Changing a helical minibinder against a MarR-type protein

The target was the HTH marR-type domain-containing protein from Secundilactobacillus collinoides, with this sequence: MIEKKAEIDRTISFLNIASRNAQVLLDQALKPLNLNTSNYYFILKIAGHADLTQDQLFNLIHLDHSNVTRRLDQLMQLGMVTKIRSTKDGRQWRLSLTDSGLALVPQIEQAVTAVNAKFFHRLTPVQVQTLTVLLTHLQEE

The starting design was a 66-residue minibinder: GLYEELARLKKRLAALQKRLRAPLRRLKKNEDDKEAIEEHLRVYKARNKTAKAVWAVIEQIKEAEQ

This is the structural model for those sequences.
Amino acid sequence: MIEKKAEIDRTISFLNIASRNAQVLLDQALKPLNLNTSNYYFILKIAGHADLTQDQLFNLIHLDHSNVTRRLDQLMQLGMVTKIRSTKDGRQWRLSLTDSGLALVPQIEQAVTAVNAKFFHRLTPVQVQTLTVLLTHLQEE
Amino acid sequence: GLYEELARLKKRLAALQKRLRAPLRRLKKNEDDKEAIEEHLRVYKARNKTAKAVWAVIEQIKEAEQ
């Protein structure tokens, strides 16, 4: 009884610890770019979509609207993201990267690659792939 | 080969990203400049298509070297 409860707690606890450790490494790698774990993936999402509205970004990022807006405002204030009127609906704005934001894309990709290599160095590529699959089963649909 | 194609695509990507500068400068002066809005979107779509092609070639190189 006690051993079973302790094993369940250890799994959740290890997941939380692993997440914090990954975030620390990412924050360290992103700091020279004036980015952090809370906002860097917004740049990658905007880079990957040509006509992305803020509402569409809400659907891609599983955060509430006020958190998404706050993080976007941070990136706009840093001069990395801008808004342009949508060609489909002039009342809507689409998100785009500035010249500075576009220059960050390969730097972010390089930083994330290095962090992944460091964070997962004790796991084989097959183990990392298996872990990825298992984690997708924990996502809400 | 794949490395030569990658170099070509990266050069095109950089050129497309430079082409975004002019319409963005116009939009700083007038956010309702319809010509600049349309030009930026056209170039940004081409940039995204090229960026996806760069990623695809990188994956092909990784697979070929496995």
């Amino acid at each position: 009884m006690i051993e079973k409860k302790a094993e369940i707690d250890r799994t959740i606890s290890f997941l939380n610890i692993a997440s914090r450790n990954a975030q620390v490494l990412l924050d360290q790698a992103l700091k020279p770019l004036n980015l952090n774990t809370s906002n860097y993936y917004f740049i990658l999402k905007i880079a990957g979509h040509a006509d992305l509205t803020q509402d569409q970004l809400f659907n891609l990022i599983h955060l509430d609207h006020s958190n998404v807006t706050r993080r976007l405002d941070q990136l706009m204030q840093l001069g990395m993201v801008t808004k342009i009127r949508s060609t489909k609906d002039g009342r809507q704005w689409r998100l785009s990267l500035t010249d500075s934001g576009l220059a960050l894309v390969p730097q972010i990709e390089q930083a994330v690659t290095a962090v992944n290599a460091k964070f997962f160095h004790r796991l084989t590529p097959v183990q990392v792939q298996t872990l990825t699959v298992l984690l997708t089963h924990l996502q809400e649909e | 080969g794949l490395y030569e194609e990658l170099a070509r695509l990266k050069k095109r990507l950089a050129a497309l990203q430079k082409r975004l500068r002019a319409p963005l400068r116009r939009l700083k002066k007038n956010e309702d400049d319809k010509e600049a809005i349309e030009e930026h979107l056209r170039v940004y779509k081409a940039r995204n298509k090229t960026a996806k092609a760069v990623w695809a070639v990188i994956e092909q190189i990784k697979e070929a070297e496995q």

The site on the target spanned a helix and loop at Ile46 to Asp51, strands carrying Ile84, Arg85 and Trp93 to Leu97, and a helix that included Asp99 and Leu102. The binder met the strands with its second helix and the loop before it, while its first helix reached Asp99 and Leu102. Every structure and outcome described here was computed, and none was measured. Each mutant was made from the working design, the best one up to that point, and compared with it.

Against the starting design, changing glutamate 38 to arginine was predicted to lose heavily on binding. Glu38, in the binder's second helix, had only grazed the target's Thr87, and with arginine the binder had no reliable placement. So slight a contact did not explain the result, though a new positive charge may have been unwelcome near strands bearing arginines of their own.

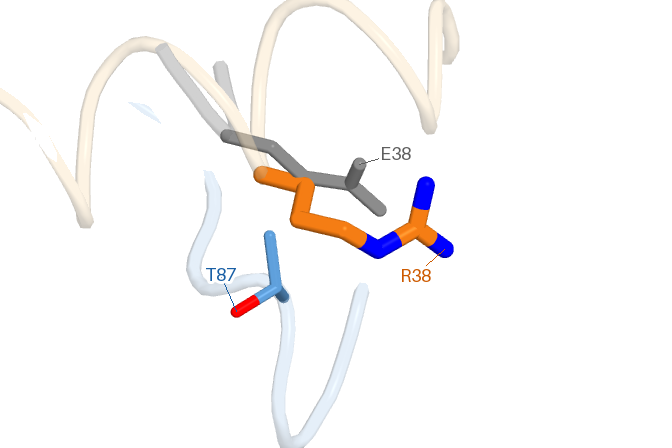
Glutamate 38 to arginine beside Thr87, with the old side chain gray, the new one orange and the target's residues blue. Each close-up shows one of several predicted models, with close polar atoms joined by dashes; a bond that most other predictions lack is treated as absent in the text.

With glutamate 31 changed to arginine, the binder was expected to bind far less strongly. From the binder's loop, Glu31 had formed a salt bridge with the target's Arg85 and rested against Trp93. The mutant could not be placed with confidence, probably because an attractive pair of charges had become a repulsive one.

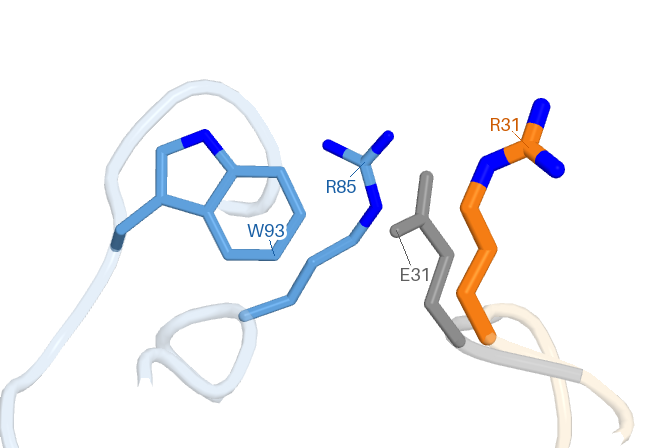
Glutamate 31 to arginine, overlaid on the earlier pose, with the target's Arg85 and Trp93.

The arginine 47 to methionine mutant looked, in the prediction, like a long step backward. The binder's Arg47, in the second helix, had hydrogen bonded to the backbone of the target's Ala47 and leaned on Leu102. Methionine keeps a long, greasy chain but has no charged tip to donate that bond, which may be why no convincing complex emerged.

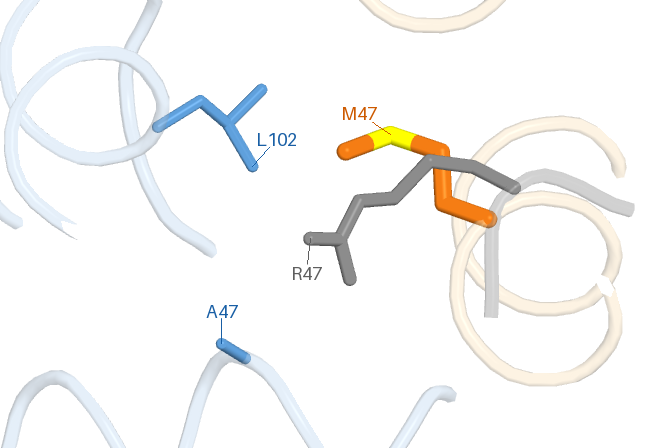
Arginine 47 to methionine, overlaid on the earlier pose, with the target's Ala47 and Leu102.

Swapping lysine 34 to glutamate left predicted binding about where it had been. Neither side chain, at this early position in the binder's second helix, made a lasting contact with the target. Even a reversal of charge apparently mattered little without a partner, and the change was not kept.

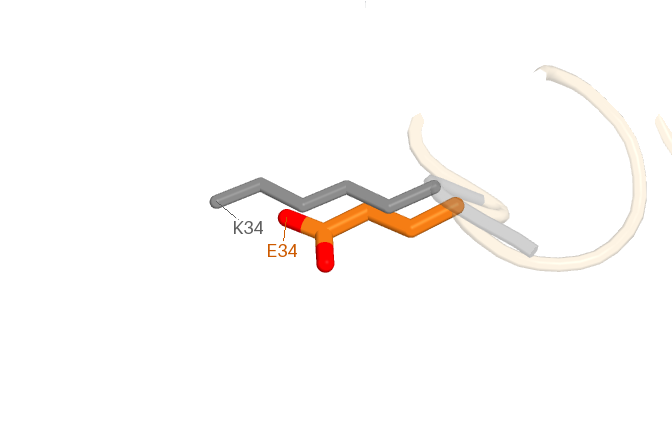
Lysine 34 to glutamate, with no target residue near enough to be drawn.

The calculation placed leucine 20 to arginine far below the working design. Leu20, in the binder's first helix, had only brushed the target's Leu102, and the mutant found no dependable pose. That contact alone seemed too small to account for the loss. Perhaps a long, charged side chain fitted poorly beside the target's leucine or disturbed the binder's own packing.

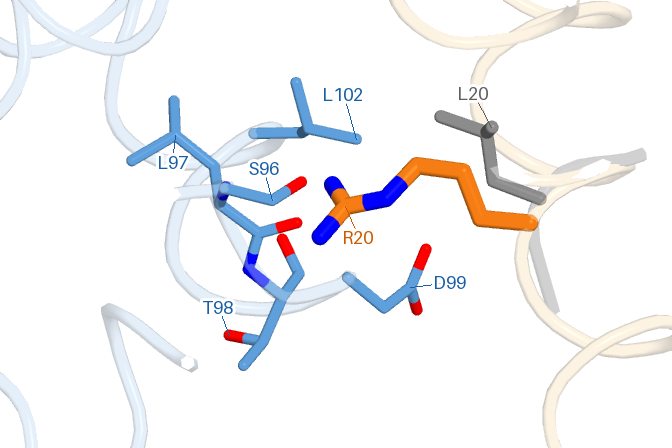
Leucine 20 to arginine, overlaid on the earlier pose, with the target's Ser96 to Asp99 and Leu102.

Against the working design, asparagine 48 to leucine was a likely loser on binding, by a wide margin. Asn48 had sat against the target's Ala50 from the binder's second helix, and with leucine the placement became uncertain. The contacts gave no clear cause, although a polar amide may have suited the edge of this target loop better than a branched hydrocarbon.

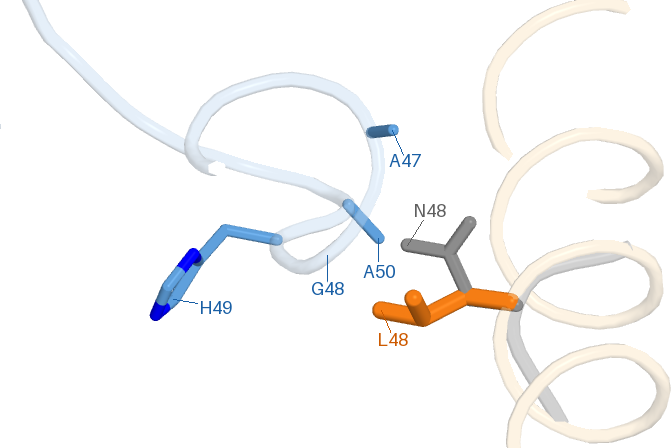
Asparagine 48 to leucine, overlaid on the earlier pose, with the target's Ala47, Gly48, His49 and Ala50.

With glutamine 17 changed to isoleucine, the binder was predicted to bind far more strongly. Gln17, in the first helix, had lain against the target's Leu102, whereas Ile17 lay against Asp99. The binder's Tyr44 traded its hydrogen bond to the backbone of the target's Ile46 for one to the backbone of Leu97, and it gained contacts with Ser96 and Leu97. The binder's Arg21 lost its salt bridge to Asp99, and its His40 lost a hydrogen bond to Ser96. Isoleucine is no natural partner for aspartate, so the gain plausibly came from the way the whole interface resettled. This mutant became the working design, and all later mutants carried Ile17.

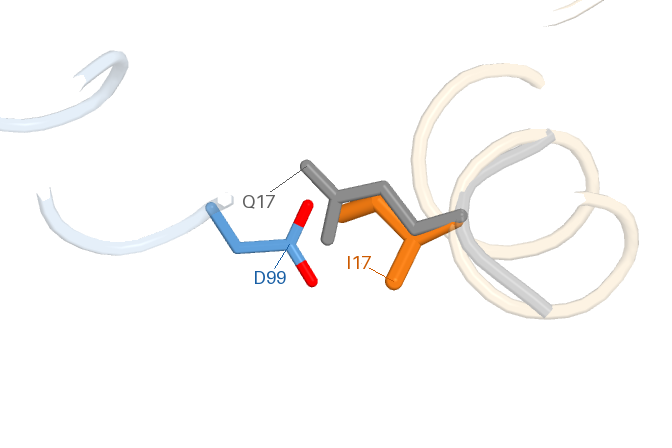
Glutamine 17 to isoleucine beside the target's Asp99, with the old binder overlaid on the new pose.

The histidine 40 to phenylalanine mutant looked much worse in the modelling. His40, in the binder's second helix, had rested on the target's Ile84 and hydrogen bonded to Arg94. Phenylalanine offers a somewhat larger ring with no nitrogen for such a bond, and the mutant had no trustworthy pose. A ring alone was apparently not enough.

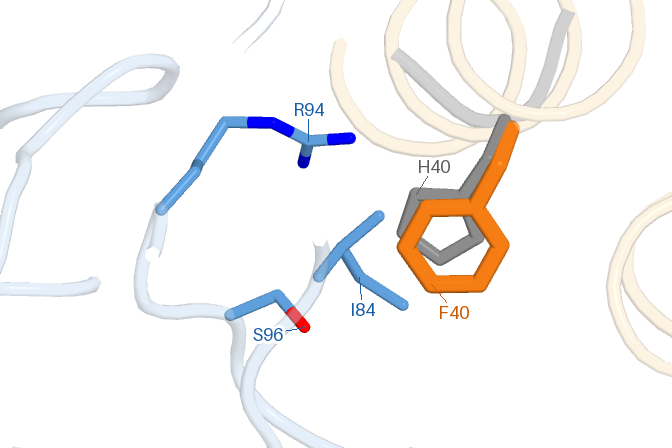
Histidine 40 to phenylalanine, overlaid on the earlier pose, with the target's Ile84, Arg94 and Ser96.

Swapping arginine 47 to histidine gave a much weaker binder by prediction. In the working design, Arg47 now hydrogen bonded to the backbone of the target's Leu97, formed a salt bridge with Asp99 and touched Leu102. Histidine kept only the Leu102 contact. The binder shifted, its Ile37 leaving the target's Arg85 and its Ala51 and Trp55 leaving Leu102. Histidine, shorter and mostly uncharged, presumably could not supply the polar links that had held the helix in position.

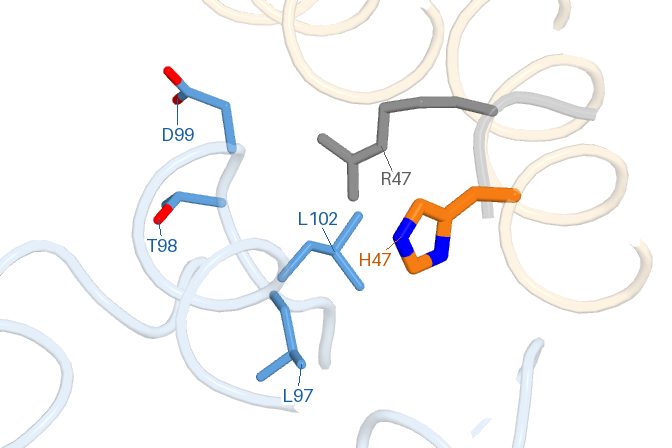
Arginine 47 to histidine, with the target's Leu97, Thr98, Asp99 and Leu102.

The computed comparison put lysine 52 to leucine plainly below the working design. Lys52, farther along the binder's second helix, had hydrogen bonded to the backbone of the target's Ala47. Leucine made no persistent contact with the target, so the mutant seemed to have given up a bond and received nothing in exchange.

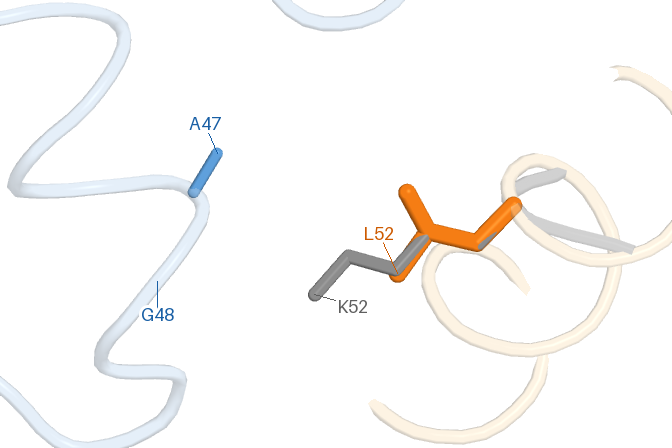
Lysine 52 to leucine, with the target's Ala47 and Gly48.

Against the working design, tyrosine 44 to asparagine was expected to lose badly on binding. The binder's Tyr44 had touched the target's Ala50, Ser96 and Leu97 while hydrogen bonding to the Leu97 backbone. With asparagine there was no credible placement. Its amide can form hydrogen bonds, but it was probably too short to reach that backbone and too small to fill the space left by the ring.

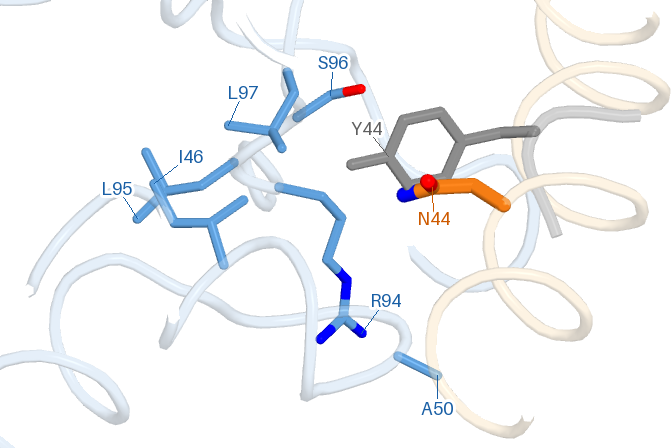
Tyrosine 44 to asparagine, with the target's Ile46, Ala50 and Arg94 to Leu97.

With glutamate 38 changed to histidine, the binder was modelled as binding far less strongly. Its Glu38 still made only glancing contact with the target's Thr87, yet the mutant could not be positioned reliably. Histidine and arginine both removed a negative charge, so longer-range attraction to the target's basic strands may have mattered, but the direct contacts did not settle the question.

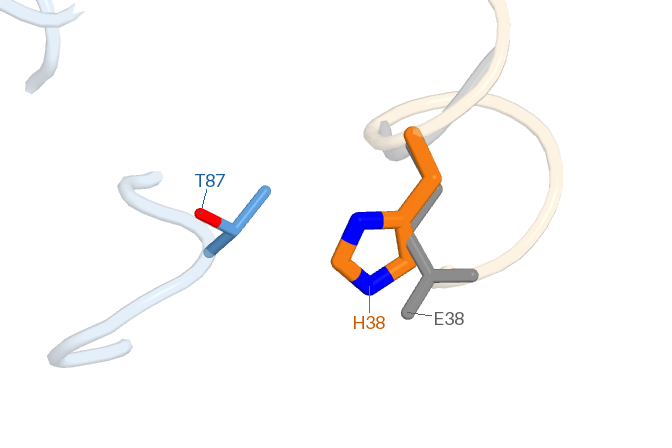
Glutamate 38 to histidine, overlaid on the earlier pose, with the target's Thr87.

The histidine 40 to serine mutant looked like a large predicted setback. No well-defined complex remained once the binder's His40 was taken from its place against the target's Ile84 and Arg94. Serine is polar but tiny, and phenylalanine had been bulky but nonpolar. Together they suggested that this position needed both the ring's bulk and its ability to hydrogen bond.

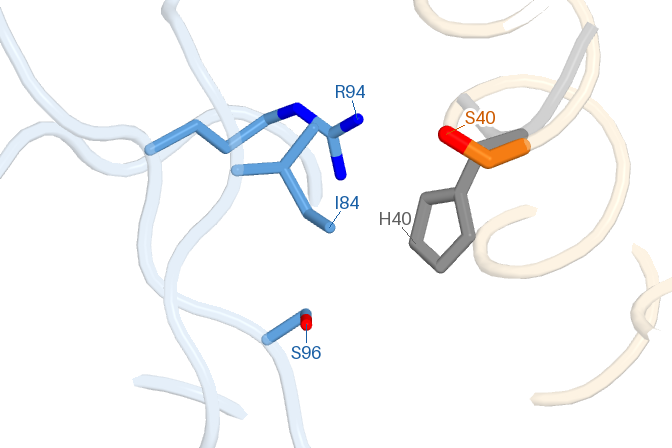
Histidine 40 to serine, overlaid on the earlier pose, with the target's Ile84, Arg94 and Ser96.

Swapping arginine 47 to valine left the binder far weaker in the calculation. Valine still touched the target's Leu102, but the links to Leu97 and Asp99 were gone, and the binder's Ala51 and Trp55 again came off Leu102. New contacts did not compensate: the binder's Ile17 met Leu102, its Leu41 met Thr87, and its Asn48 hydrogen bonded to the backbone of the target's Ala47. Methionine, histidine and valine all lacked arginine's long reach to a charged, hydrogen-bonding tip, the likeliest common cause.

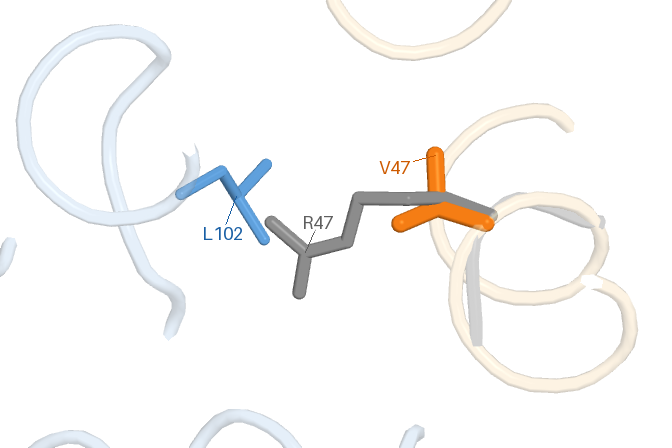
Arginine 47 to valine beside the target's Leu102, with the old binder overlaid on the new pose.

Prediction ranked aspartate 32 to lysine far beneath the working design. Asp32, in the binder's loop, had formed a second salt bridge to the target's Arg85, and the lysine mutant had no secure pose. As at position 31, a positive charge facing that arginine probably replaced attraction with repulsion.

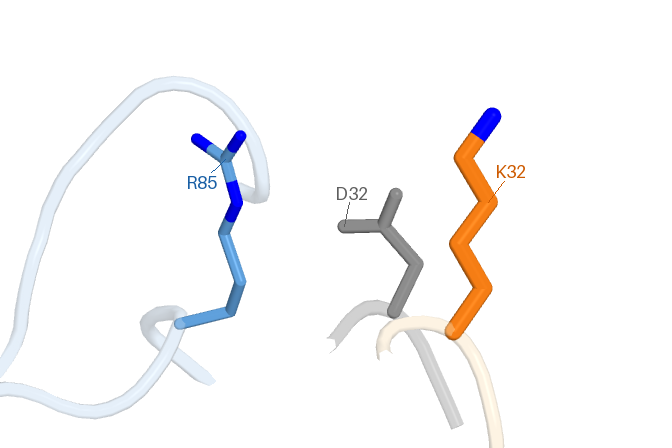
Aspartate 32 to lysine, overlaid on the earlier pose, with the target's Arg85.

Against the working design, tyrosine 44 to histidine was predicted to lose a great deal of binding. The binder's Tyr44 had bridged the target's Ala50, Ser96 and Leu97, and with histidine the arrangement was left in doubt. Although aromatic and polar, histidine is shorter than tyrosine and, like asparagine, probably could not both fill the space and reach the Leu97 backbone.

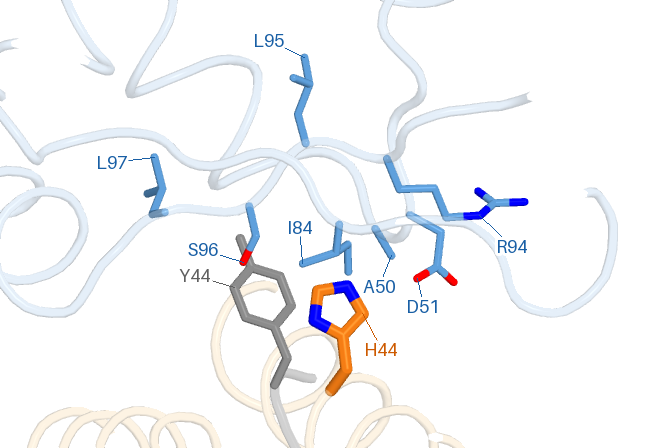
Tyrosine 44 to histidine, with the target's Ala50, Asp51, Ile84 and Arg94 to Leu97.

With lysine 52 changed to phenylalanine, the binder was expected to bind more strongly, by a clear margin. The hydrogen bond from Lys52 to the backbone of the target's Ala47 disappeared, but the new ring lay against that same alanine. Leucine had lost the bond without making such a contact, so the benefit seemed to depend on the broader, longer ring reaching the target, beyond simply being hydrophobic. This change was kept.

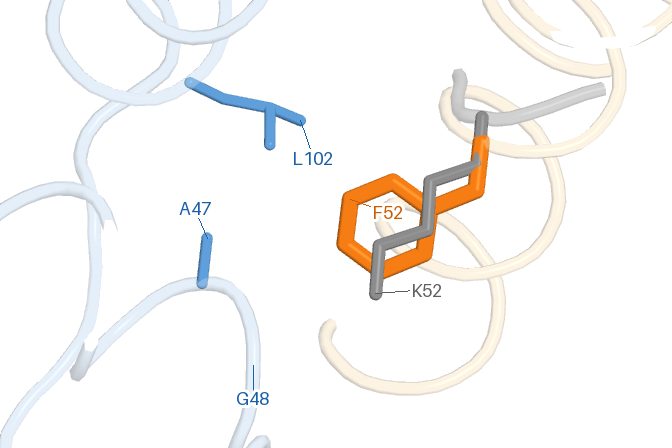
Lysine 52 to phenylalanine, with the target's Ala47, Gly48 and Leu102.

The best design overall carried glutamine 17 to isoleucine and lysine 52 to phenylalanine. It was predicted to bind far better than the start, with a confidently modelled interface.

Its sequence was: GLYEELARLKKRLAALIKRLRAPLRRLKKNEDDKEAIEEHLRVYKARNKTAFAVWAVIEQIKEAEQ

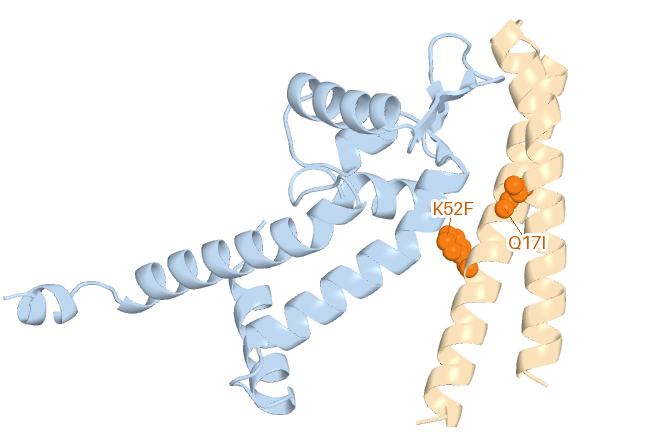
The whole final complex, with the target pale blue, the binder pale orange and the side chains that differ from the start as orange spheres.

For this target, the predictions favored an interface carried by the binder's second helix and the loop before it. They favored acidic residues at binder positions 31 and 32 facing the target's Arg85, histidine at 40 against Ile84 and Arg94, tyrosine at 44 reaching the Leu97 backbone, and arginine at 47 linking that backbone to Asp99. Isoleucine at 17 and phenylalanine at 52, the latter against the target's Ala47, improved predicted binding. The binder's Leu27, Ile37 and Leu41 also lay on the target's strands, and its Trp55 covered Leu102, Val105 and Pro106, though none of these four was varied.

The predictions argued against positive charge at binder positions 31 and 32, smaller side chains at 44, replacements at 40 that lacked either bulk or polarity, and leucine at 52 or any tested substitute for Arg47. They also favored retaining the binder's Leu20, Glu38 and Asn48, despite their modest contacts. Only position 34, which made no lasting contact with the target, appeared indifferent to the change made there.